The target was a GCN5-related N-acetyltransferase from Alphaproteobacteria, possibly a single domain of the full protein. Its binding site spanned helices and loops, where arginines and a lysine accompanied histidines and several hydrophobic side chains.

Target sequence: MAADHLVQRWFALTREELPALAGARGWPVHLDHCFQRILLDHATGGPWRDTIASPAYRNASDEQLQQAIALGEQAIAGEQDMDRLNDKSLAWRGKRKGRTKRPGLS

The starting design was a 90-residue minibinder: NFKIFKSSEELMEKIFVEGEIDLEKFAKELLRRAKEKGIDPDIQYKIYRIYRLARKMNKGEISSRELSDLKSLVENFYDDHLDVLKELLQ

The binder's third helix and the preceding loop faced target Phe11, Arg15, Asp32, Pro55, Tyr57 and Arg58. Its fourth helix ran past target His30, Leu31 and His33 toward Trp48, Arg49, Ser54, Arg93 and Lys95. Each new design was made from the best one so far, called the template, and compared with it. All structures and all effects on binding described here were computed, not measured.

The first design carried Ser64Glu, at a fourth-helix position with no stable target contact. Computationally, this binder bound more favorably than the starting design. Glu64 made no lasting contact either, so direct interactions did not explain the gain, though extra negative charge may have suited the basic site. This design became the template.

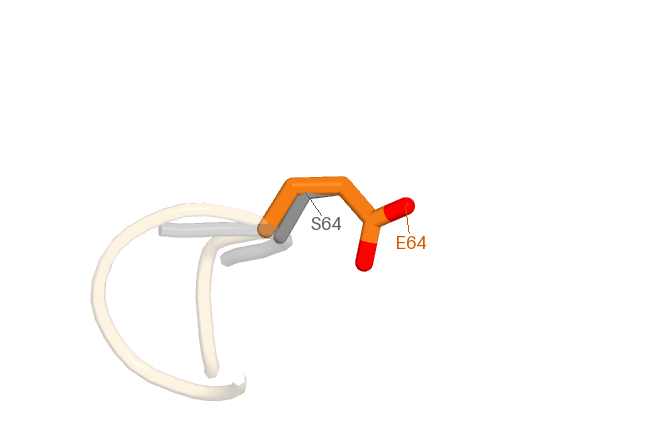
Ser64Glu, with the old side chain gray and the new one orange; target residues, blue in close-ups, were too distant to draw. Each close-up shows one of several predicted models, with close polar atoms joined by dashes; the discussion ignores those that don't recur across predictions.

Asp40Trp+Ser72Tyr changed two interface residues. Binder Asp40 had rested against target Pro55 and Tyr57, hydrogen-bonded to Tyr57 and formed a salt bridge with Arg58, while binder Ser72 had hydrogen-bonded to target His33. This binder was predicted to be a far weaker hit than the template. No reliable bound structure emerged. Replacing small polar groups with bulky rings could have disrupted either patch.

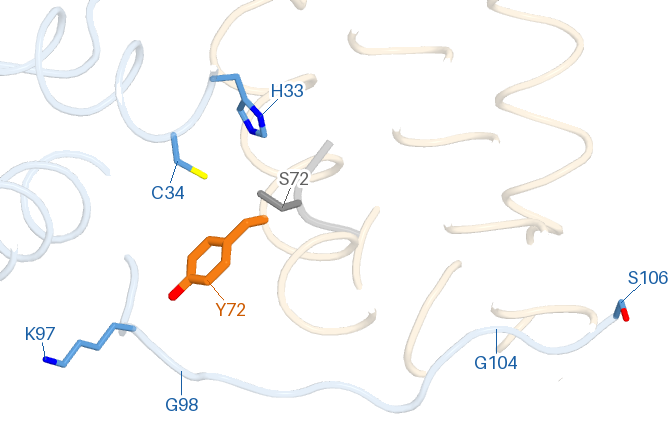
Ser72Tyr, shown with target His33, Cys34, Lys97 and Ser106.

Ser72His altered only the serine that hydrogen-bonded to target His33. As far as predicted binding went, the mutation was severely detrimental. The binder could not be placed with confidence. Histidine can also form hydrogen bonds, so the likelier problem was the size or geometry of its ring.

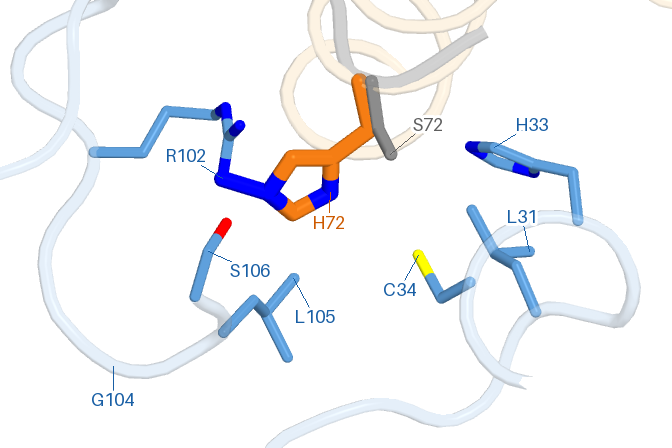
Ser72His, shown with target Leu31, His33, Cys34 and Arg102.

Next came Tyr45Trp+Asp80Ser+Asp83Asn. Binder Tyr45 had only grazed target Arg15. Binder Asp80 had packed against target Trp48, hydrogen-bonded to it, made a backbone hydrogen bond with target Arg49 and paired with Arg93, while binder Asp83 had formed a salt bridge with that same Arg49. According to the model, the combination likely diminished binding greatly. The bound arrangement was uncertain. Removing two carboxylates from an arginine-rich patch was a plausible cause, although the tryptophan could also have contributed.

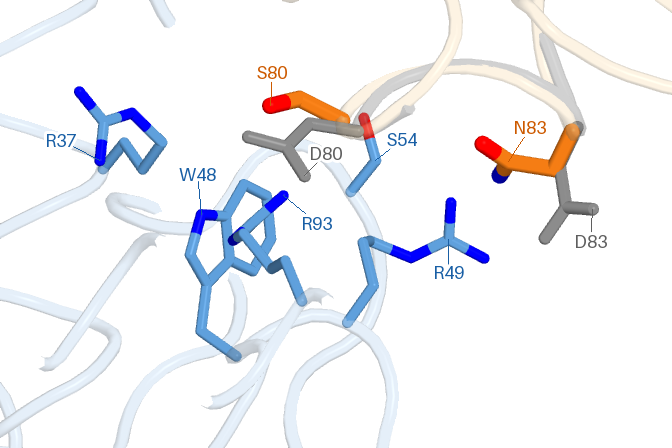
Asp80Ser+Asp83Asn overlaid on the template's pose, with target Arg37, Trp48, Arg49 and Arg93.

In Asp42Ser+Asp79Glu, the first aspartate had touched target Phe11 and paired with Arg15, and the second had paired with target Lys95. The modelled interaction between the target and this variant suffered badly. No trustworthy complex was obtained. Position 79 kept its charge whereas position 42 lost it, making the serine the more natural suspect, though the pair did not separate their effects.

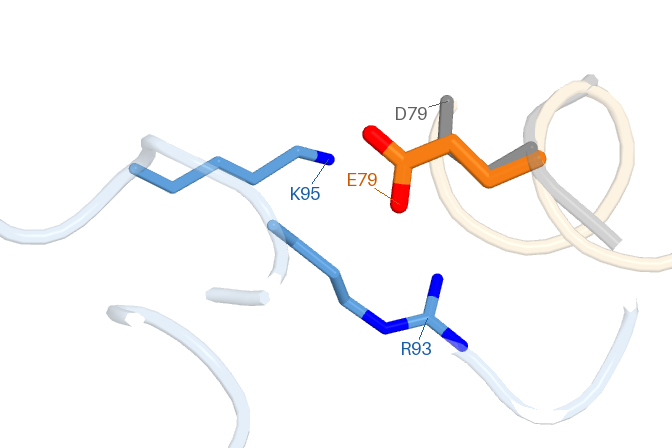
Asp79Glu overlaid on the template's pose, with target Arg93 and Lys95.

Tyr45Lys replaced the third-helix tyrosine that brushed target Arg15. Given this mutation, the model expected sharply diminished binding. It found no convincing placement for the binder. A positive charge near the arginine may have been repelled, or the tyrosine may have supported the binder's own structure. Light contact was evidently no guarantee that a residue could be changed freely.

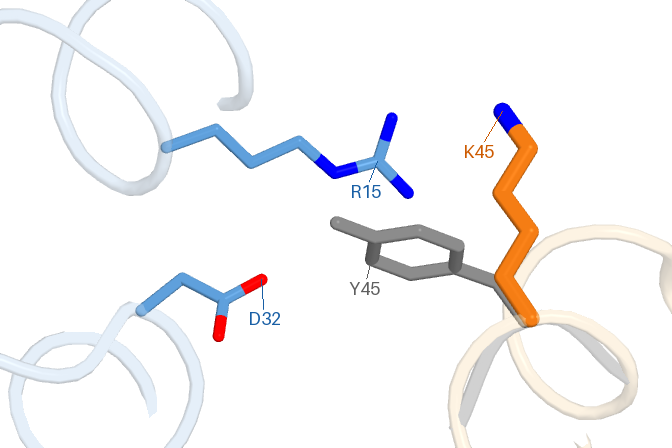
Tyr45Lys overlaid on the template's pose, with target Arg15 and Asp32.

Asp42Ile put a branched hydrocarbon in place of the acid that met target Phe11 and Arg15. Computationally, this binder bound far less favorably than the template. Its position on the target was unresolved. Together with the earlier serine variant, this suggested that position 42 needed a negative charge for the arginine, and that hydrophobicity beside the phenylalanine was no substitute.

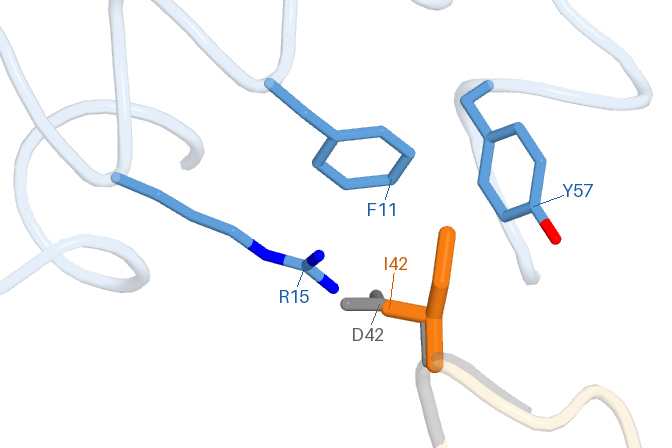
Asp42Ile overlaid on the template's pose, with target Phe11, Arg15 and Tyr57.

Asp42Glu+Glu75Asp lengthened the acid facing target Phe11 and Arg15 and shortened one paired with target Lys95. This binder was predicted to be a stronger hit than the template. Both salt bridges persisted, and binder Glu42 lay against target Tyr57 as well as Phe11. Its extra methylene may have improved the fit, but aspartate also reached Tyr57 in the starting design, and neither mutation was tested alone. Both were carried forward.

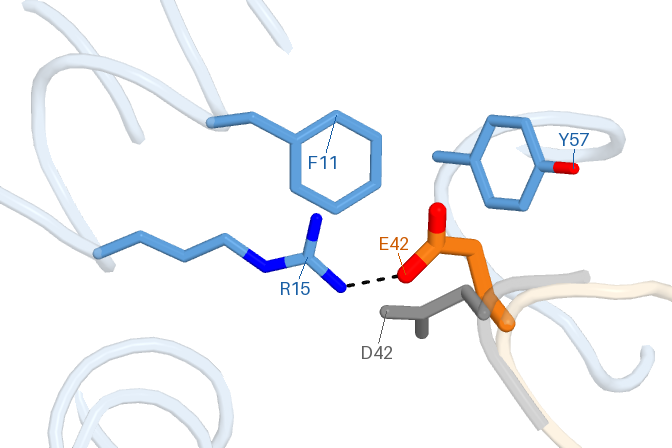
Asp42Glu, shown with target Phe11, Arg15 and Tyr57.

Glu9Gln+Ile43Phe+Asp80Gln involved three binder helices. Glu9 had made glancing contact with target Lys95, Ile43 had leaned on target Pro55, and Asp80 had engaged target Trp48 and Arg93. For predicted binding, the combination was highly detrimental. There was no dependable structure to inspect. Glutamine could not preserve the salt bridge at position 80, and phenylalanine may have crowded the proline, but the cause was not isolated.

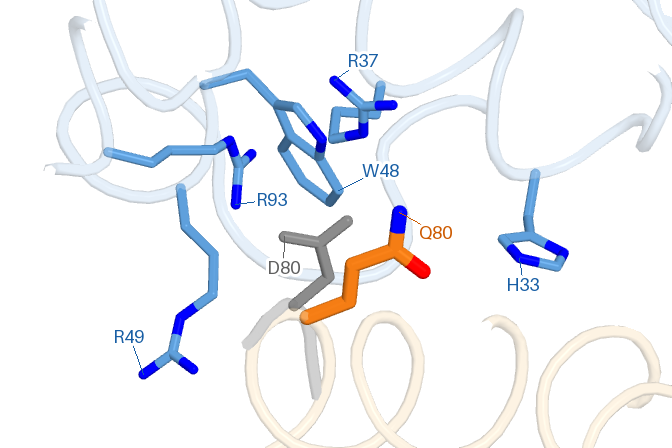
Asp80Gln overlaid on the template's pose, with target Arg37, Trp48, Arg49 and Arg93.

In Asp40Glu+Asp75Thr+Tyr78Ser, binder Asp40 had contacted target Pro55, Tyr57 and Arg58, Asp75 had paired with target Lys95, and Tyr78 had lacked a regular target partner. From the model's estimate, these mutations likely weakened binding a great deal. No bound orientation was well supported. The loop may have required the shorter reach of aspartate, although the lost charge at 75 or the lost ring at 78 could equally have mattered.

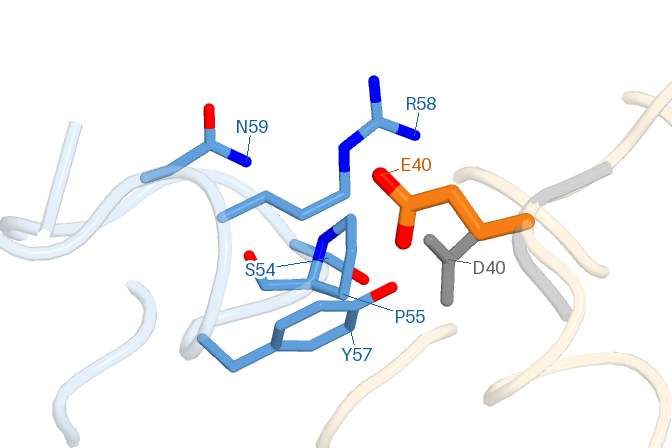
Asp40Glu overlaid on the template's pose, with target Pro55, Tyr57 and Arg58.

Arg49Val+Leu82Met replaced the binder's own Arg49, which had formed a salt bridge with target Asp32, and a leucine without persistent target contact. The predicted interaction with the target was essentially unaffected. The binder shifted, bringing its Val49 and Lys46 against target His33, with Lys46 also hydrogen-bonding to target Gln36. Meanwhile, binder Ser72 lost a hydrogen bond to His33, binder Asn76 lost its packing there, and binder Glu42 approached the like charge of target Asp32. Gains and losses may have cancelled, and the template was retained.

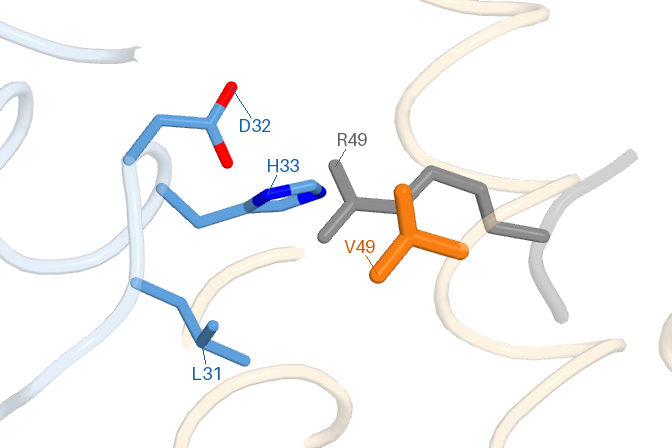
Arg49Val, shown with target Leu31, Asp32 and His33.

His81Trp enlarged a fourth-helix residue that had hydrogen-bonded to target Ser54. Given this mutation, the model expected much poorer binding. The tryptophan pressed against target Ser54 and Pro55 without that hydrogen bond, and binder Ile43 lost its contact with Pro55. The larger ring appeared to gain its packing at a neighbor's expense.

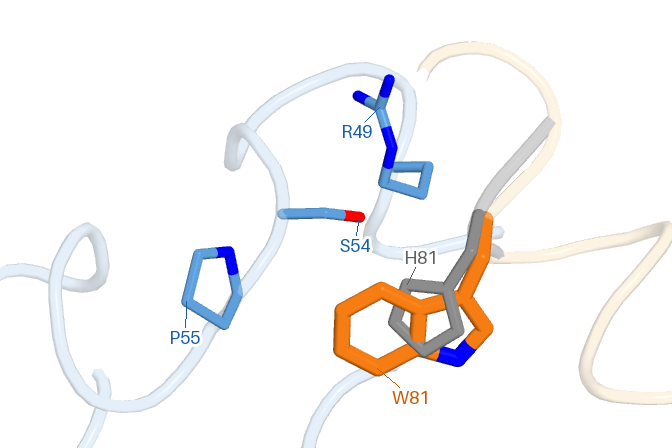
His81Trp, shown with target Arg49, Ser54 and Pro55.

Ser72Thr added a methyl group to the serine that hydrogen-bonded to target His33. Computationally, this binder bound much less favorably than the template. Thr72 touched target Leu31 instead of bonding to His33. Binder Leu73 also reached Leu31, while binder Lys46 and Arg49 settled against target His33 and binder Asn76 lost contact with it. Since tyrosine, histidine and threonine are all larger than serine, the simplest inference was that this position had little room to spare.

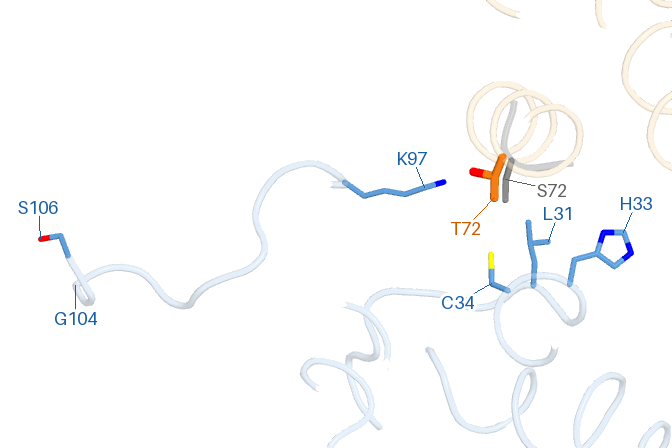
Ser72Thr, shown with target Leu31, His33 and Cys34.

Glu18Lys reversed the charge of a first-helix residue that had no sustained contact with the target. This binder was predicted to be a stronger hit than the template. Lys18 also stayed out of the interface, so contacts offered no explanation, though altered charge balance within the binder was one possibility. The mutation joined the template.

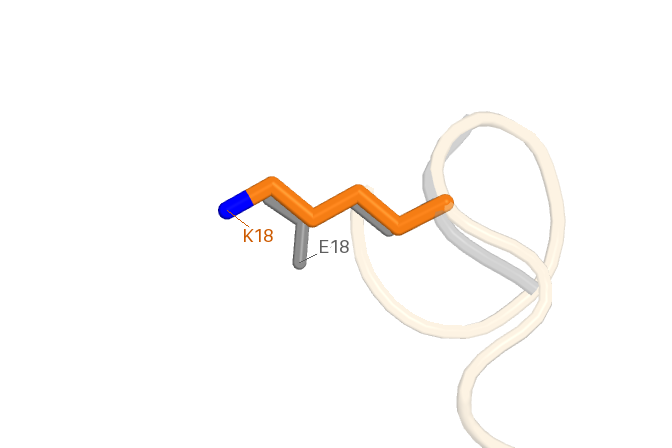
Glu18Lys, with no target residue near enough to draw.

In Phe5Pro+Lys46Phe+Leu73Met, binder Phe5 had occupied a loop without a stable target partner, Lys46 had skimmed target His33, and Leu73 had packed against that histidine. As far as modelled binding went, the combination was beneficial. Phe46 and Met73 both rested on His33, while Pro5 formed no lasting contact. An aromatic ring and a flexible nonpolar chain may have enclosed the histidine better, although no single mutation could be credited. All three were kept.

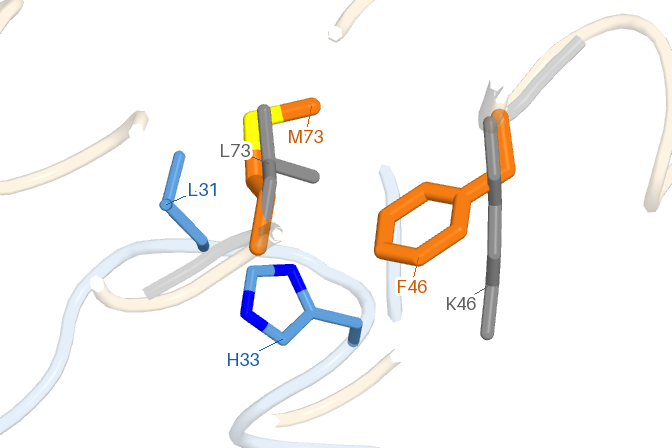
Lys46Phe+Leu73Met, shown with target Leu31 and His33.

Glu42Asp+Phe46Lys+His81Asn restored two starting residues and changed a third. Binder Glu42 had met target Phe11, Arg15 and Tyr57, Phe46 had lain against target His33, and His81 had hydrogen-bonded to target Ser54. According to the model, the combination likely diminished binding. Asp42 and Asn81 kept the same partners, but Lys46 traded packing on His33 for a hydrogen bond to target Gln36. Binder Tyr45 and Asp80 gained packing against target Arg15 and Arg49, respectively. Loss of the aromatic contact was a plausible but unisolated cause, and the template stood.

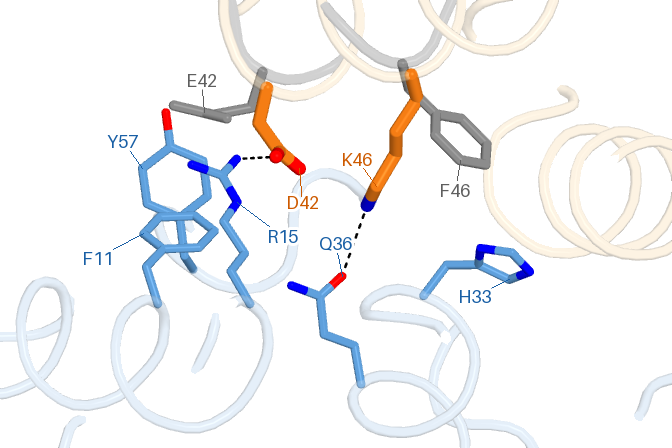
Glu42Asp+Phe46Lys, shown with target Phe11, Arg15, His33, Gln36 and Tyr57.

The best design overall therefore carried Phe5Pro+Glu18Lys+Asp42Glu+Lys46Phe+Ser64Glu+Leu73Met+Glu75Asp. Its predicted binding was far better than that of the starting design, and its interface was modelled with confidence.

Final sequence: NFKIPKSSEELMEKIFVKGEIDLEKFAKELLRRAKEKGIDPEIQYFIYRIYRLARKMNKGEISERELSDLKSMVDNFYDDHLDVLKELLQ

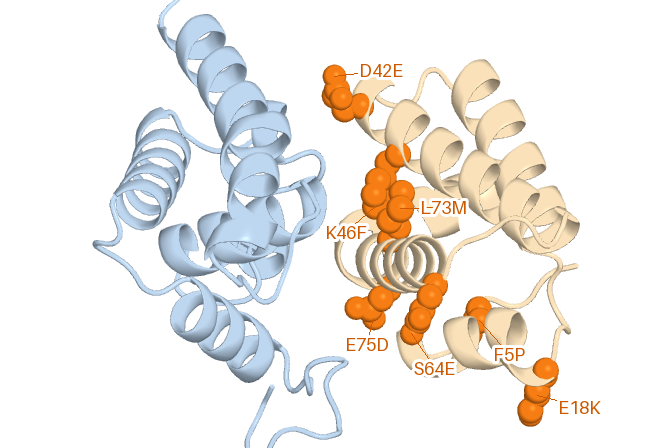
The final complex, with the target pale blue, the binder pale orange and the side chains that differed from the start as orange spheres.

Taken together, the predictions favored a binder that met the target's basic residues with acids: Asp40 for Arg58, Glu42 for Arg15, Asp75 and Asp79 for Lys95, Asp80 for Arg93, and Asp83 for target Arg49. The evidence was clearest at position 42, since the other acids changed only in combinations. Around target His33, the predictions favored a small hydrogen-bonding serine at binder position 72, with aromatic and nonpolar packing from Phe46 and Met73. Binder Ile43 and a modestly sized polar residue at 81 suited target Pro55 and Ser54, while Glu64 and Lys18 helped without direct contact. Binder Arg65 and Asp69 met target His30 but were never varied. The predictions argued against neutralizing the interface acids, enlarging Ser72 even by a methyl group, and placing lysine at 45 or tryptophan at 81.